# Mutating a minibinder against a bacterial dUTPase

The target was a bacterial deoxyuridine 5'-triphosphate nucleotidohydrolase (dUTPase), with this sequence: MEQKQVKLMDIALARSGDKGNGSNVGVIARSPEIYAFLDKELTAARVADHFSEIALGGVTRYDLPNLNAFNFLLEESLGGGGTETLITDAQGKVHGLALLHMEVNIDESLLSTIKHD

The starting design was an 81-residue minibinder: NEEEIIYKLKRKIVKKIAKYKDDKEKFIAALKKFFRIFANDKEEYIDDLAFIVSVLENDFGVDVDHEIMKIIINVIKEEAQ

Predicted structure:
């Protein structure tokens, strides 16, 4: 089946929040088949590369296969700028949205596994 | 309103979780209670995970390091089966 370039938002959902000056981002695959794909493609290293221009400190991935989900810890950058309380919640939401804009190449057949409700 | 009541109850339970940070068995038991009360589907488990992490660190000064995160993750793995 042909490969198709999609954004992560097309194949997953995200839930995010602040963790100190960093972020916690949960990613839920839209099907078990897509979870298996993302298990191989959505690595901590690839997420770190996606955020490389923001000077993110580090990325750790935790697996929740029973939920078809991953949980990422996005550590704060060394600069720490913009850590005031008023923008902390906005920062977590920005990181979650930015992650969902990541582009991946997926077999077109996997897109048919997404249930449309 | 209902959202404010739920938020206050969630935060109250996270305060108990924070109290037990040095007692692994009680810490795990309190986490299990949280998820049993509030999480009904995959999205709610992930949303609750983000809530617990944020409140533990920001409100109660508990450093959610790799070891504590692993405990929370393992509780979700057990409870959501």
């Amino acid at each position: 089946m042909e490969q198709k370039q999609v954004k992560l938002m097309d194949i997953a959902l995200a839930r995010s929040g602040d963790k100190g000056n960093g972020s916690n981002v949960g990613v839920i695959a839209r099907s078990p088949e897509i979870y298996a794909f993302l298990d191989k493609e959505l690595t901590a290293a690839r997420v770190a590369d996606h955020f490389s221009e923001i000077a993110l400190g580090g990325v750790t991935r935790y697996d929740l296969p029973n939920l078809n989900a991953f949980n990422f810890l996005l550590e704060e950058s060394l600069g720490g700028g913009g850590t005031e309380t008023l923008i902390t919640d906005a920062q977590g939401k920005v990181h979650g949205l930015a992650l969902l804009h990541m582009e991946v190449n997926i077999d077109e057949s996997l897109l048919s596994t997404i249930k449309h409700d | 309103n209902e959202e404010e009541i739920i938020y206050k109850l969630k935060r109250k339970i996270v305060k108990k979780i924070a109290k037990y940070k040095d007692d692994k068995e009680k810490f795990i038991a309190a986490l299990k209670k949280f998820f049993r009360i509030f999480a009904n589907d995959k999205e709610e488990y992930i949303d609750d995970l983000a809530f617990i992490v944020s409140v533990l660190e920001n409100d109660f000064g508990v450093d959610v390091d790799h070891e504590i995160m692993k405990i929370i993750i393992n509780v979700i793995k057990e409870e959501a089966q």

The site lay mostly on the target's strands, which carried the charged Arg15, Asp18 and Lys19 along with Ile28, Tyr62 and Leu64. It extended to a helical turn bearing Asn66 and Leu67. The binder covered this surface with its third and fourth helices and the loop between them.

Nothing here was measured in a laboratory: all structures and effects on binding are computational predictions. Each trial was built on, and compared with, the best design so far, called the incumbent.

## Trial 1: Position 54

Mutating serine 54 to glutamate was predicted to boost binding, and the variant became the incumbent. On the binder's third helix, Ser54 had hydrogen-bonded to the backbone of target Asp18. Glu54 instead rested against that residue, bringing two negative charges together. Such a pairing is usually unfavorable, so the contacts did not explain the gain.

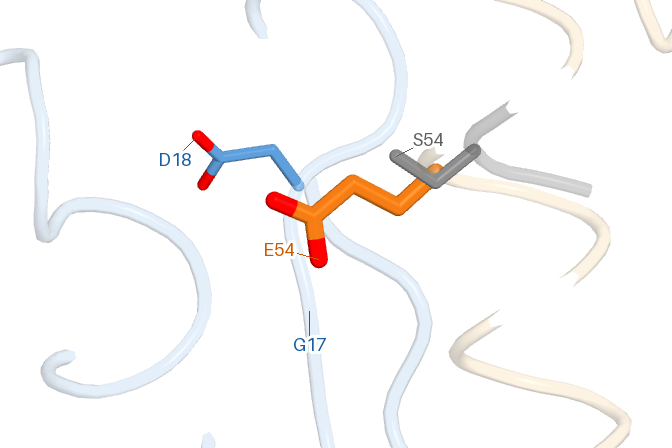
Serine 54 to glutamate near target Gly17 and Asp18, with the old side chain in gray, the new one in orange and target residues in blue. These views use one predicted model apiece and draw its polar contacts as dashes; only those that persist from model to model count as bonds in the text.

## Trial 2: Positions 66 and 76

Changing histidine 66 to tyrosine and isoleucine 76 to glutamine was expected to hurt greatly. In the incumbent's fourth helix, His66 touched target Thr60 and hydrogen-bonded to Tyr62, while Ile76 lay against target Leu64. The variant could not be placed reliably on the target, leaving its contacts unknown. Either the bulkier ring or the lost hydrophobic side chain could have been responsible.

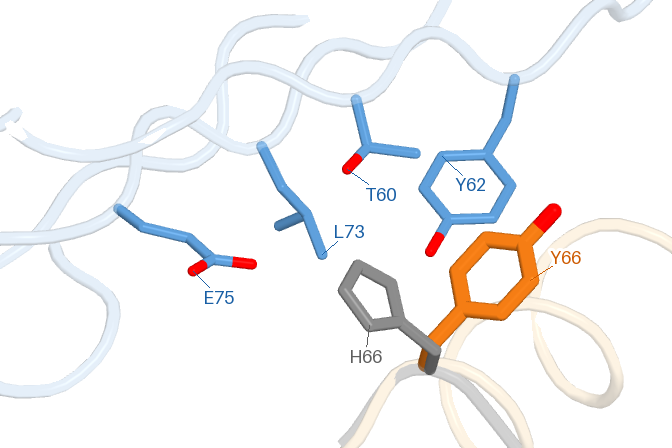
Histidine 66 to tyrosine, overlaid on the earlier design's pose, near target Thr60, Tyr62, Leu73 and Glu75.

## Trial 3: Position 54

Replacing glutamate 54 with leucine was predicted to diminish binding sharply. Leucine still touched target Asp18 and removed the like-charge pairing, but binder Met69 lost contact with target Leu73. A hydrophobic group may be a poor neighbor for a carboxylate that needs water around it.

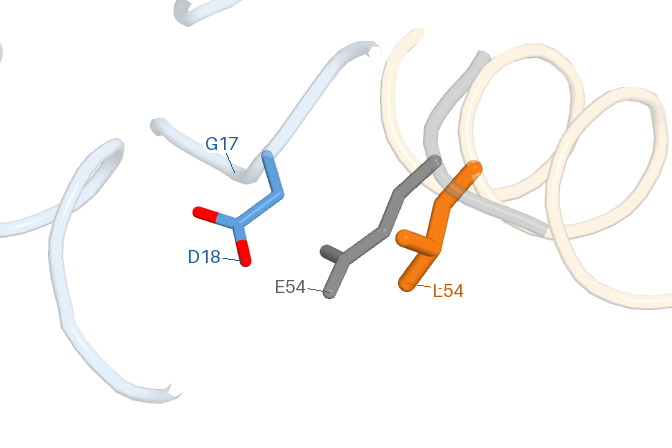
Glutamate 54 to leucine beside target Gly17 and Asp18.

## Trial 4: Positions 64 and 73

With valine 64 changed to glutamine and isoleucine 73 to valine, the design was expected to be a much weaker binder. In the binder's loop, Gln64 still touched target Lys19 but lacked valine's backbone hydrogen bond to it. The smaller Val73 kept its contacts with target Tyr62 and Leu64. Binder Asn58 gained a hydrogen bond to the target's Asp18 backbone, while binder Met69 left target Leu73. A shifted loop or looser packing could account for the drop.

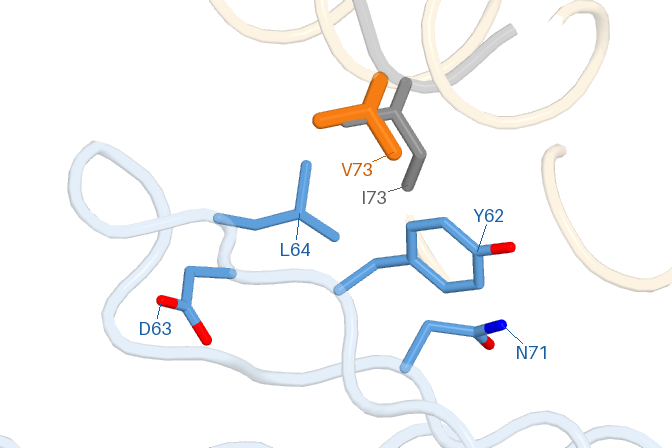
Isoleucine 73 to valine among target Tyr62, Asp63, Leu64 and Asn71.

## Trial 5: Positions 66 and 77

Histidine 66 to phenylalanine, together with lysine 77 to glutamine, was expected to hurt badly. Phe66 lay against target Tyr62, but its ring had no polar atom to keep histidine's hydrogen bond. Where Lys77 had only grazed the target, Gln77 settled against target Leu64, Pro65 and Asn66, with a backbone hydrogen bond to the last. The bond lost at position 66 seemed the likelier cause, though neither mutation was tested alone.

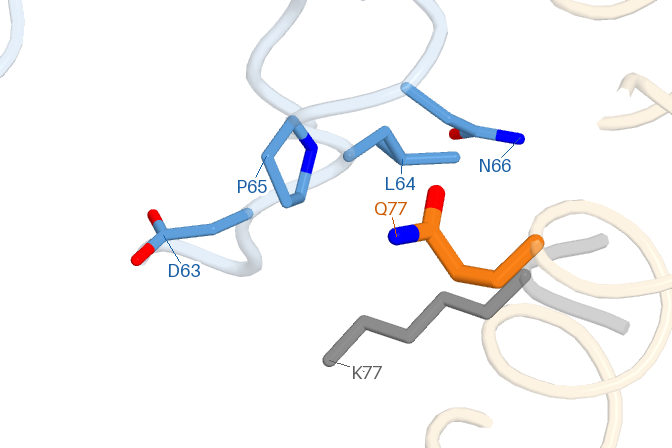
Lysine 77 to glutamine beside target Asp63, Leu64, Pro65 and Asn66.

## Trial 6: Positions 50 and 80

Mutating alanine 50 to glutamate and alanine 80 to serine was predicted to diminish binding greatly. Ala50 had touched target Ser16; Glu50 also reached Arg15 and hydrogen-bonded to the Gly26 backbone. Binder Ser80 stayed on target Leu67 and added a hydrogen bond to Asn66. Elsewhere, packing against target Leu13, Asp18 and Leu73 was lost. The new bonds may not have repaid the cost of pulling polar groups out of water.

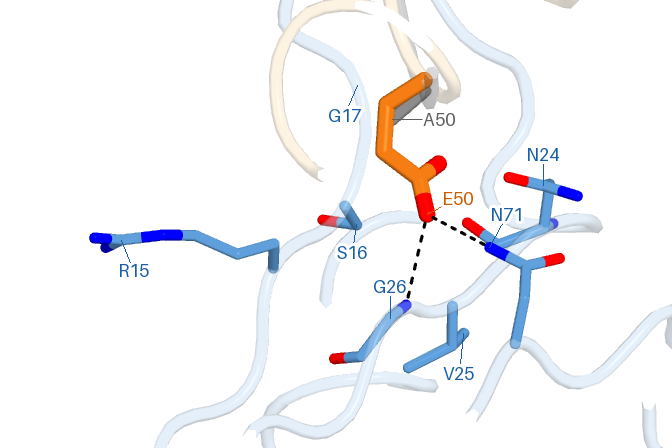
Alanine 50 to glutamate near target Arg15, Ser16, Gly17, Asn24, Val25, Gly26 and Asn71.

## Trial 7: Positions 58 and 64

The combination of asparagine 58 to histidine and valine 64 to serine was expected to give a weaker binder. Asn58 had brushed target Asp18 and Gly20, whereas His58 made no lasting contact. Ser64 lost valine's packing and backbone hydrogen bond with target Lys19, and binder Glu57 lost its salt bridge to the same lysine. As in trial 4, a looser hold on Lys19 was a plausible cause.

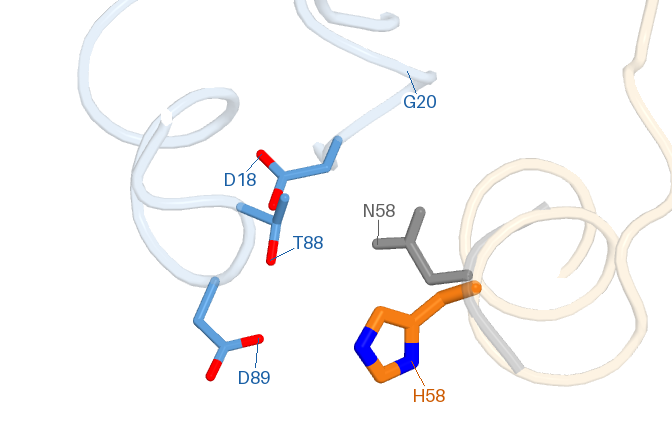
Asparagine 58 to histidine near target Asp18, Gly20, Thr88 and Asp89.

## Trial 8: Position 57

Glutamate 57 to lysine was expected to hurt. From the binder's third helix, Glu57 had lain along target Lys19, formed a salt bridge with it and hydrogen-bonded to the Gly20 backbone. Lys57 did none of this and only skimmed target Ser23, while binder Val53 also lost Lys19. Reversing the charge probably turned attraction into repulsion.

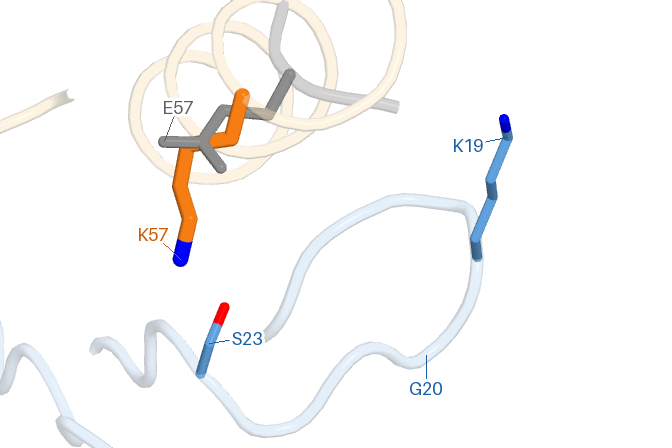
Glutamate 57 to lysine near target Lys19, Gly20 and Ser23.

## Trial 9: Positions 28 and 66

Changing isoleucine 28 to threonine and histidine 66 to aspartate was expected to help, and both mutations entered the incumbent. Position 28, on the binder's second helix, made no persistent target contact before or after. Asp66 gave up target Thr60 but kept the hydrogen bond to Tyr62, and binder Ile76 gained a backbone hydrogen bond to target Asn66. A compact carboxylate is a good partner for a tyrosine hydroxyl, although the credit could not be assigned to either mutation.

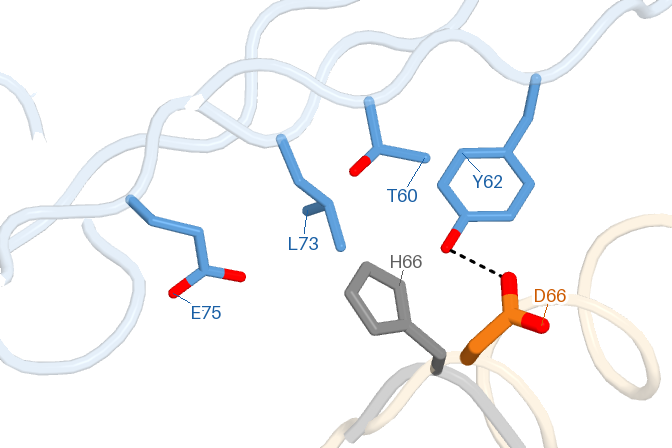
Histidine 66 to aspartate near target Thr60, Tyr62, Leu73 and Glu75.

## Trial 10: Positions 47 and 54

Aspartate 47 to asparagine, paired with glutamate 54 to aspartate, was predicted to diminish binding severely. Binder Asp47 had formed a salt bridge with target Arg15, which the neutral Asn47 scarcely reached. The shorter Asp54 still touched target Asp18. Losing the salt bridge was the most visible explanation, but shortening residue 54 may also have mattered.

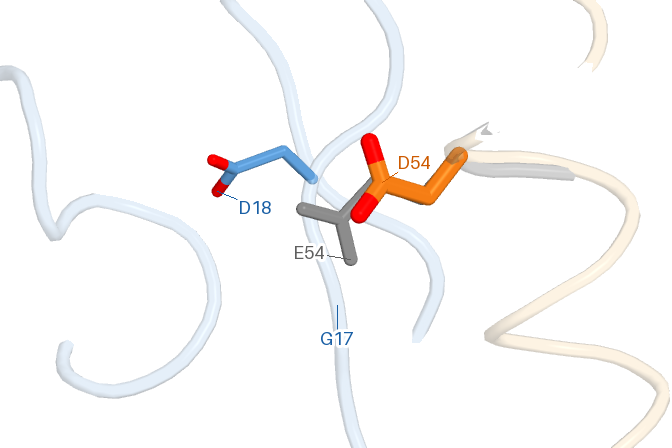
Glutamate 54 to aspartate beside target Gly17 and Asp18.

## Trial 11: Positions 42 and 66

A variant carrying lysine 42 to isoleucine and aspartate 66 to serine was expected to be a weaker binder. Ile42 kept lysine's contact with target Leu67 and added Ile28, although binder Ile46 lost Leu67. Ser66 hardly reached target Tyr62 and made no hydrogen bond to it. That loss may have outweighed any benefit of the new hydrophobic contact.

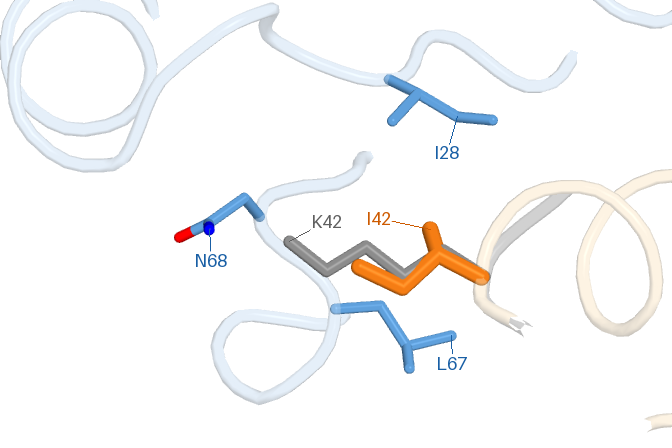
Lysine 42 to isoleucine near target Ile28, Leu67 and Asn68.

## Trial 12: Positions 43 and 54

Mutating glutamate 43 to asparagine and glutamate 54 to arginine was expected to hurt substantially. Glu43 had lain against target Leu13 and Ile28 and formed a salt bridge with Arg15; Asn43 kept only glancing contacts. Arg54 stayed beside target Asp18 and made a new salt bridge with Asp89. As in trial 10, an acid facing Arg15 had been removed, but position 54 had again changed too, leaving the cause uncertain.

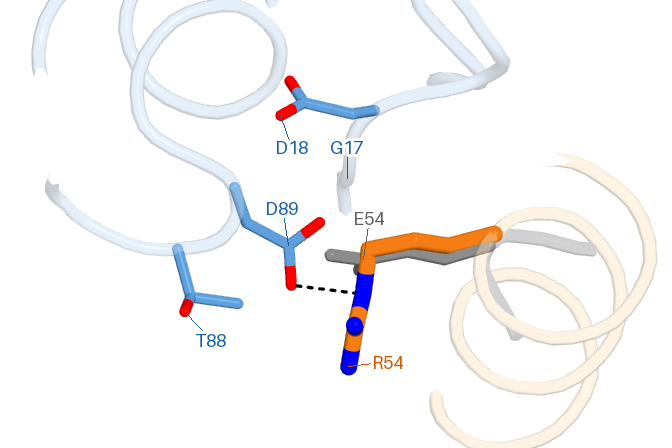
Glutamate 54 to arginine near target Gly17, Asp18, Thr88 and Asp89.

## Trial 13: Positions 49 and 70

Leucine 49 to glutamine with lysine 70 to glutamine was predicted to diminish binding by a large margin. Binder residue 70 only brushed target Tyr62 in either form. Residue 49 traded packing against target Asn71 for a hydrogen bond to Asn24, while binder Tyr45 and Ile46 lost target Leu67 and Ala69, respectively. A polar group here may have unsettled the third helix's hydrophobic face.

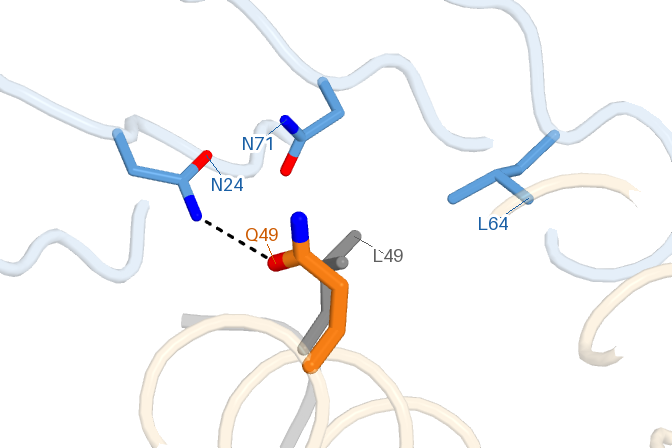
Leucine 49 to glutamine among target Asn24, Leu64 and Asn71.

## Trial 14: Position 66

On its own, aspartate 66 to proline was expected to hurt. Proline's side chain cannot form hydrogen bonds, and it made only faint contact with target Tyr62. Binder Ala80 also lost a backbone hydrogen bond to target Asn66. The result supported a role for the Tyr62 bond, though proline may also have strained the fourth helix.

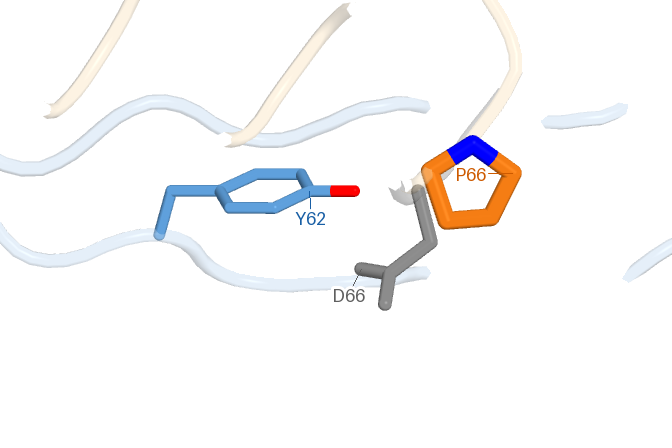
Aspartate 66 to proline beside target Tyr62.

## Trial 15: Positions 54 and 77

Changing glutamate 54 to tyrosine and lysine 77 to tryptophan was expected to yield a far weaker binder. Tyr54 stayed on target Asp18 and reached Thr88. Trp77 rested on target Pro65 and retained the backbone hydrogen bond to Asn66. However, binder Asn58 and Ala80 lost their hydrogen bonds to target Gly20 and Asn66, respectively, suggesting that the large rings displaced their neighbors.

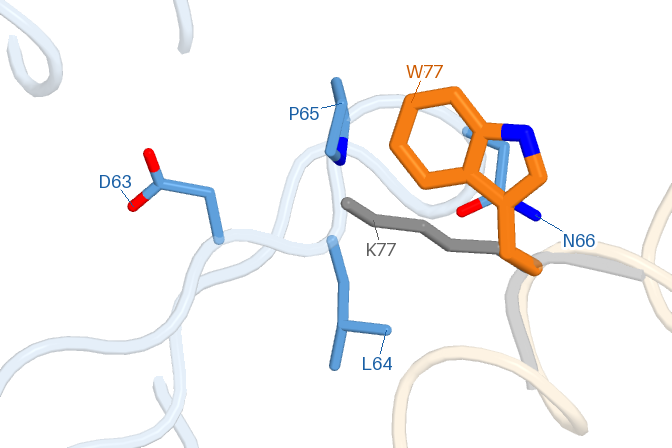
Lysine 77 to tryptophan beside target Asp63, Leu64, Pro65 and Asn66.

## Trial 16: Position 42

Lysine 42 to arginine was predicted to leave binding about the same, so the incumbent kept its lysine. Arg42 retained target Leu67, added Ile28 and hydrogen-bonded to the backbones of Ala29 and Leu67. The contacts did not explain why these additions brought no clear gain.

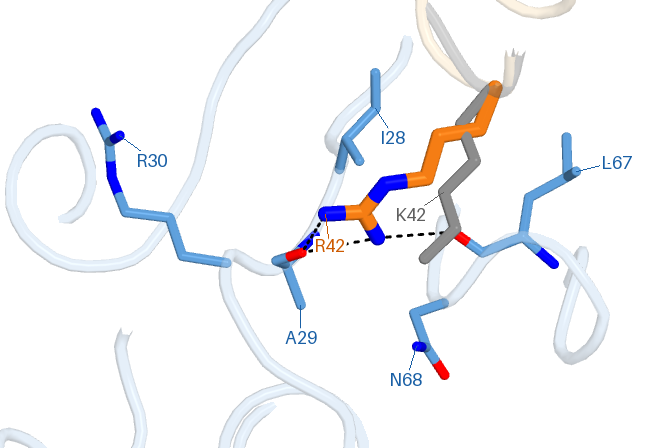
Lysine 42 to arginine near target Ile28, Ala29, Arg30, Leu67 and Asn68.

## Trial 17: Positions 50 and 77

Alanine 50 to isoleucine, combined with lysine 77 to glutamine, was predicted to boost binding, and both were carried forward. Ala50 had barely reached the target in this incumbent, whereas Ile50 fitted against target Arg15 and Ser16. Gln77 kept the backbone hydrogen bond to target Asn66 and added packing along Leu64, Pro65 and Asn66. Binder Ile76 and Ala80 lost their bonds to that asparagine.

Isoleucine may have filled space without burying a charge, unlike the glutamate of trial 6. Gln77 had also appeared in trial 5 with the opposite outcome, so its own contribution remained unresolved.

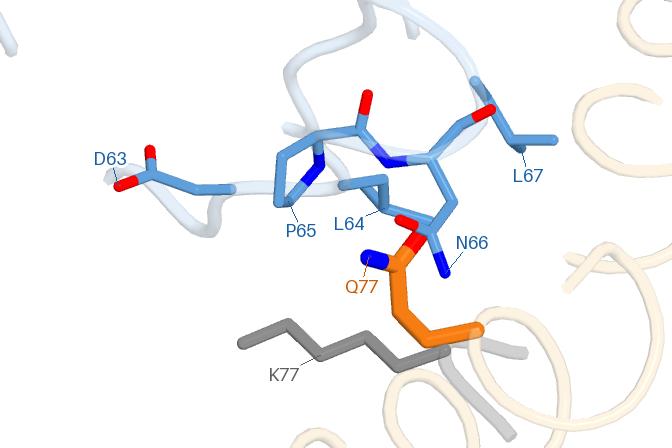
Lysine 77 to glutamine alongside target Asp63, Leu64, Pro65, Asn66 and Leu67.

## Trial 18: Positions 52 and 80

With isoleucine 52 mutated to threonine and alanine 80 to threonine, the design was expected to be a stronger binder, and it became the incumbent. Binder residue 52 had no stable target contact in either form. Thr80 pressed against target Leu67, which Ala80 had only grazed, and binder Ile46 regained target Ala69. Binder Glu57 exchanged its hydrogen bond to target Gly20 for packing. Threonine's methyl group may have improved the fit at position 80, though an indirect effect of Thr52 was also possible.

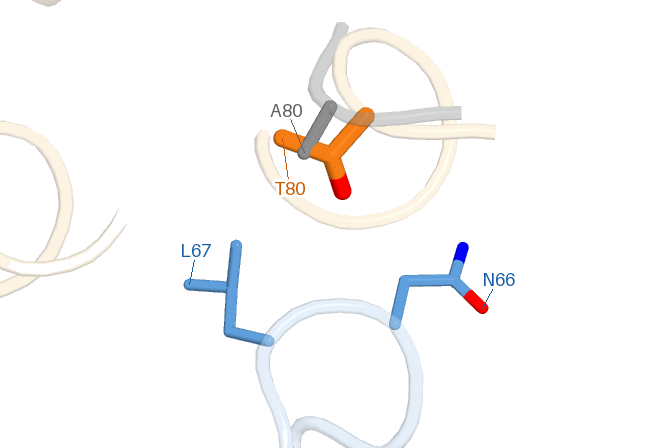
Alanine 80 to threonine beside target Asn66 and Leu67.

## What the target wants from a binder

The best design came from trial 18: NEEEIIYKLKRKIVKKIAKYKDDKEKFTAALKKFFRIFANDKEEYIDDLIFTVEVLENDFGVDVDDEIMKIIINVIQEETQ

It carried Thr28, Ile50, Thr52, Glu54, Asp66, Gln77 and Thr80. It was expected to be a much stronger binder than the starting design, and its interface was modelled with confidence.

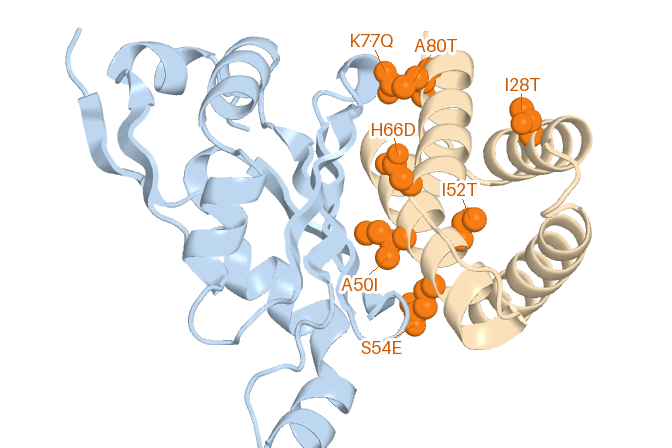
The whole final complex, with the target in pale blue, the binder in pale orange and side chains that differ from the start as orange spheres.

The predictions favor acidic side chains at binder positions 43 and 47, facing target Arg15, and at 57, facing target Lys19. They also favor keeping binder Val64 against that lysine, and a hydrogen-bonding partner for target Tyr62 at position 66, where the best design used aspartate. Glutamate was preferred at 54 despite the nearby target Asp18, for reasons the contacts did not reveal.

Between these polar anchors, the predictions favor hydrophobic packing: binder Ile46, Leu49 and Ile50 on the target's strands, and Met69, Ile73 and Ile76 over target Tyr62, Leu64 and Leu73. Moderately sized Gln77 and Thr80 suited the target's helical turn. Most of these preferences came from paired mutations or unchanged contacts, so they remain inferences.

The predictions argue against neutralizing or reversing the acidic anchors, placing polar side chains at 49, 50, 64 or 76, and putting phenylalanine, tyrosine, serine or proline at 66. New hydrogen bonds and salt bridges were not reliably rewarded, particularly when existing contacts were lost along the way.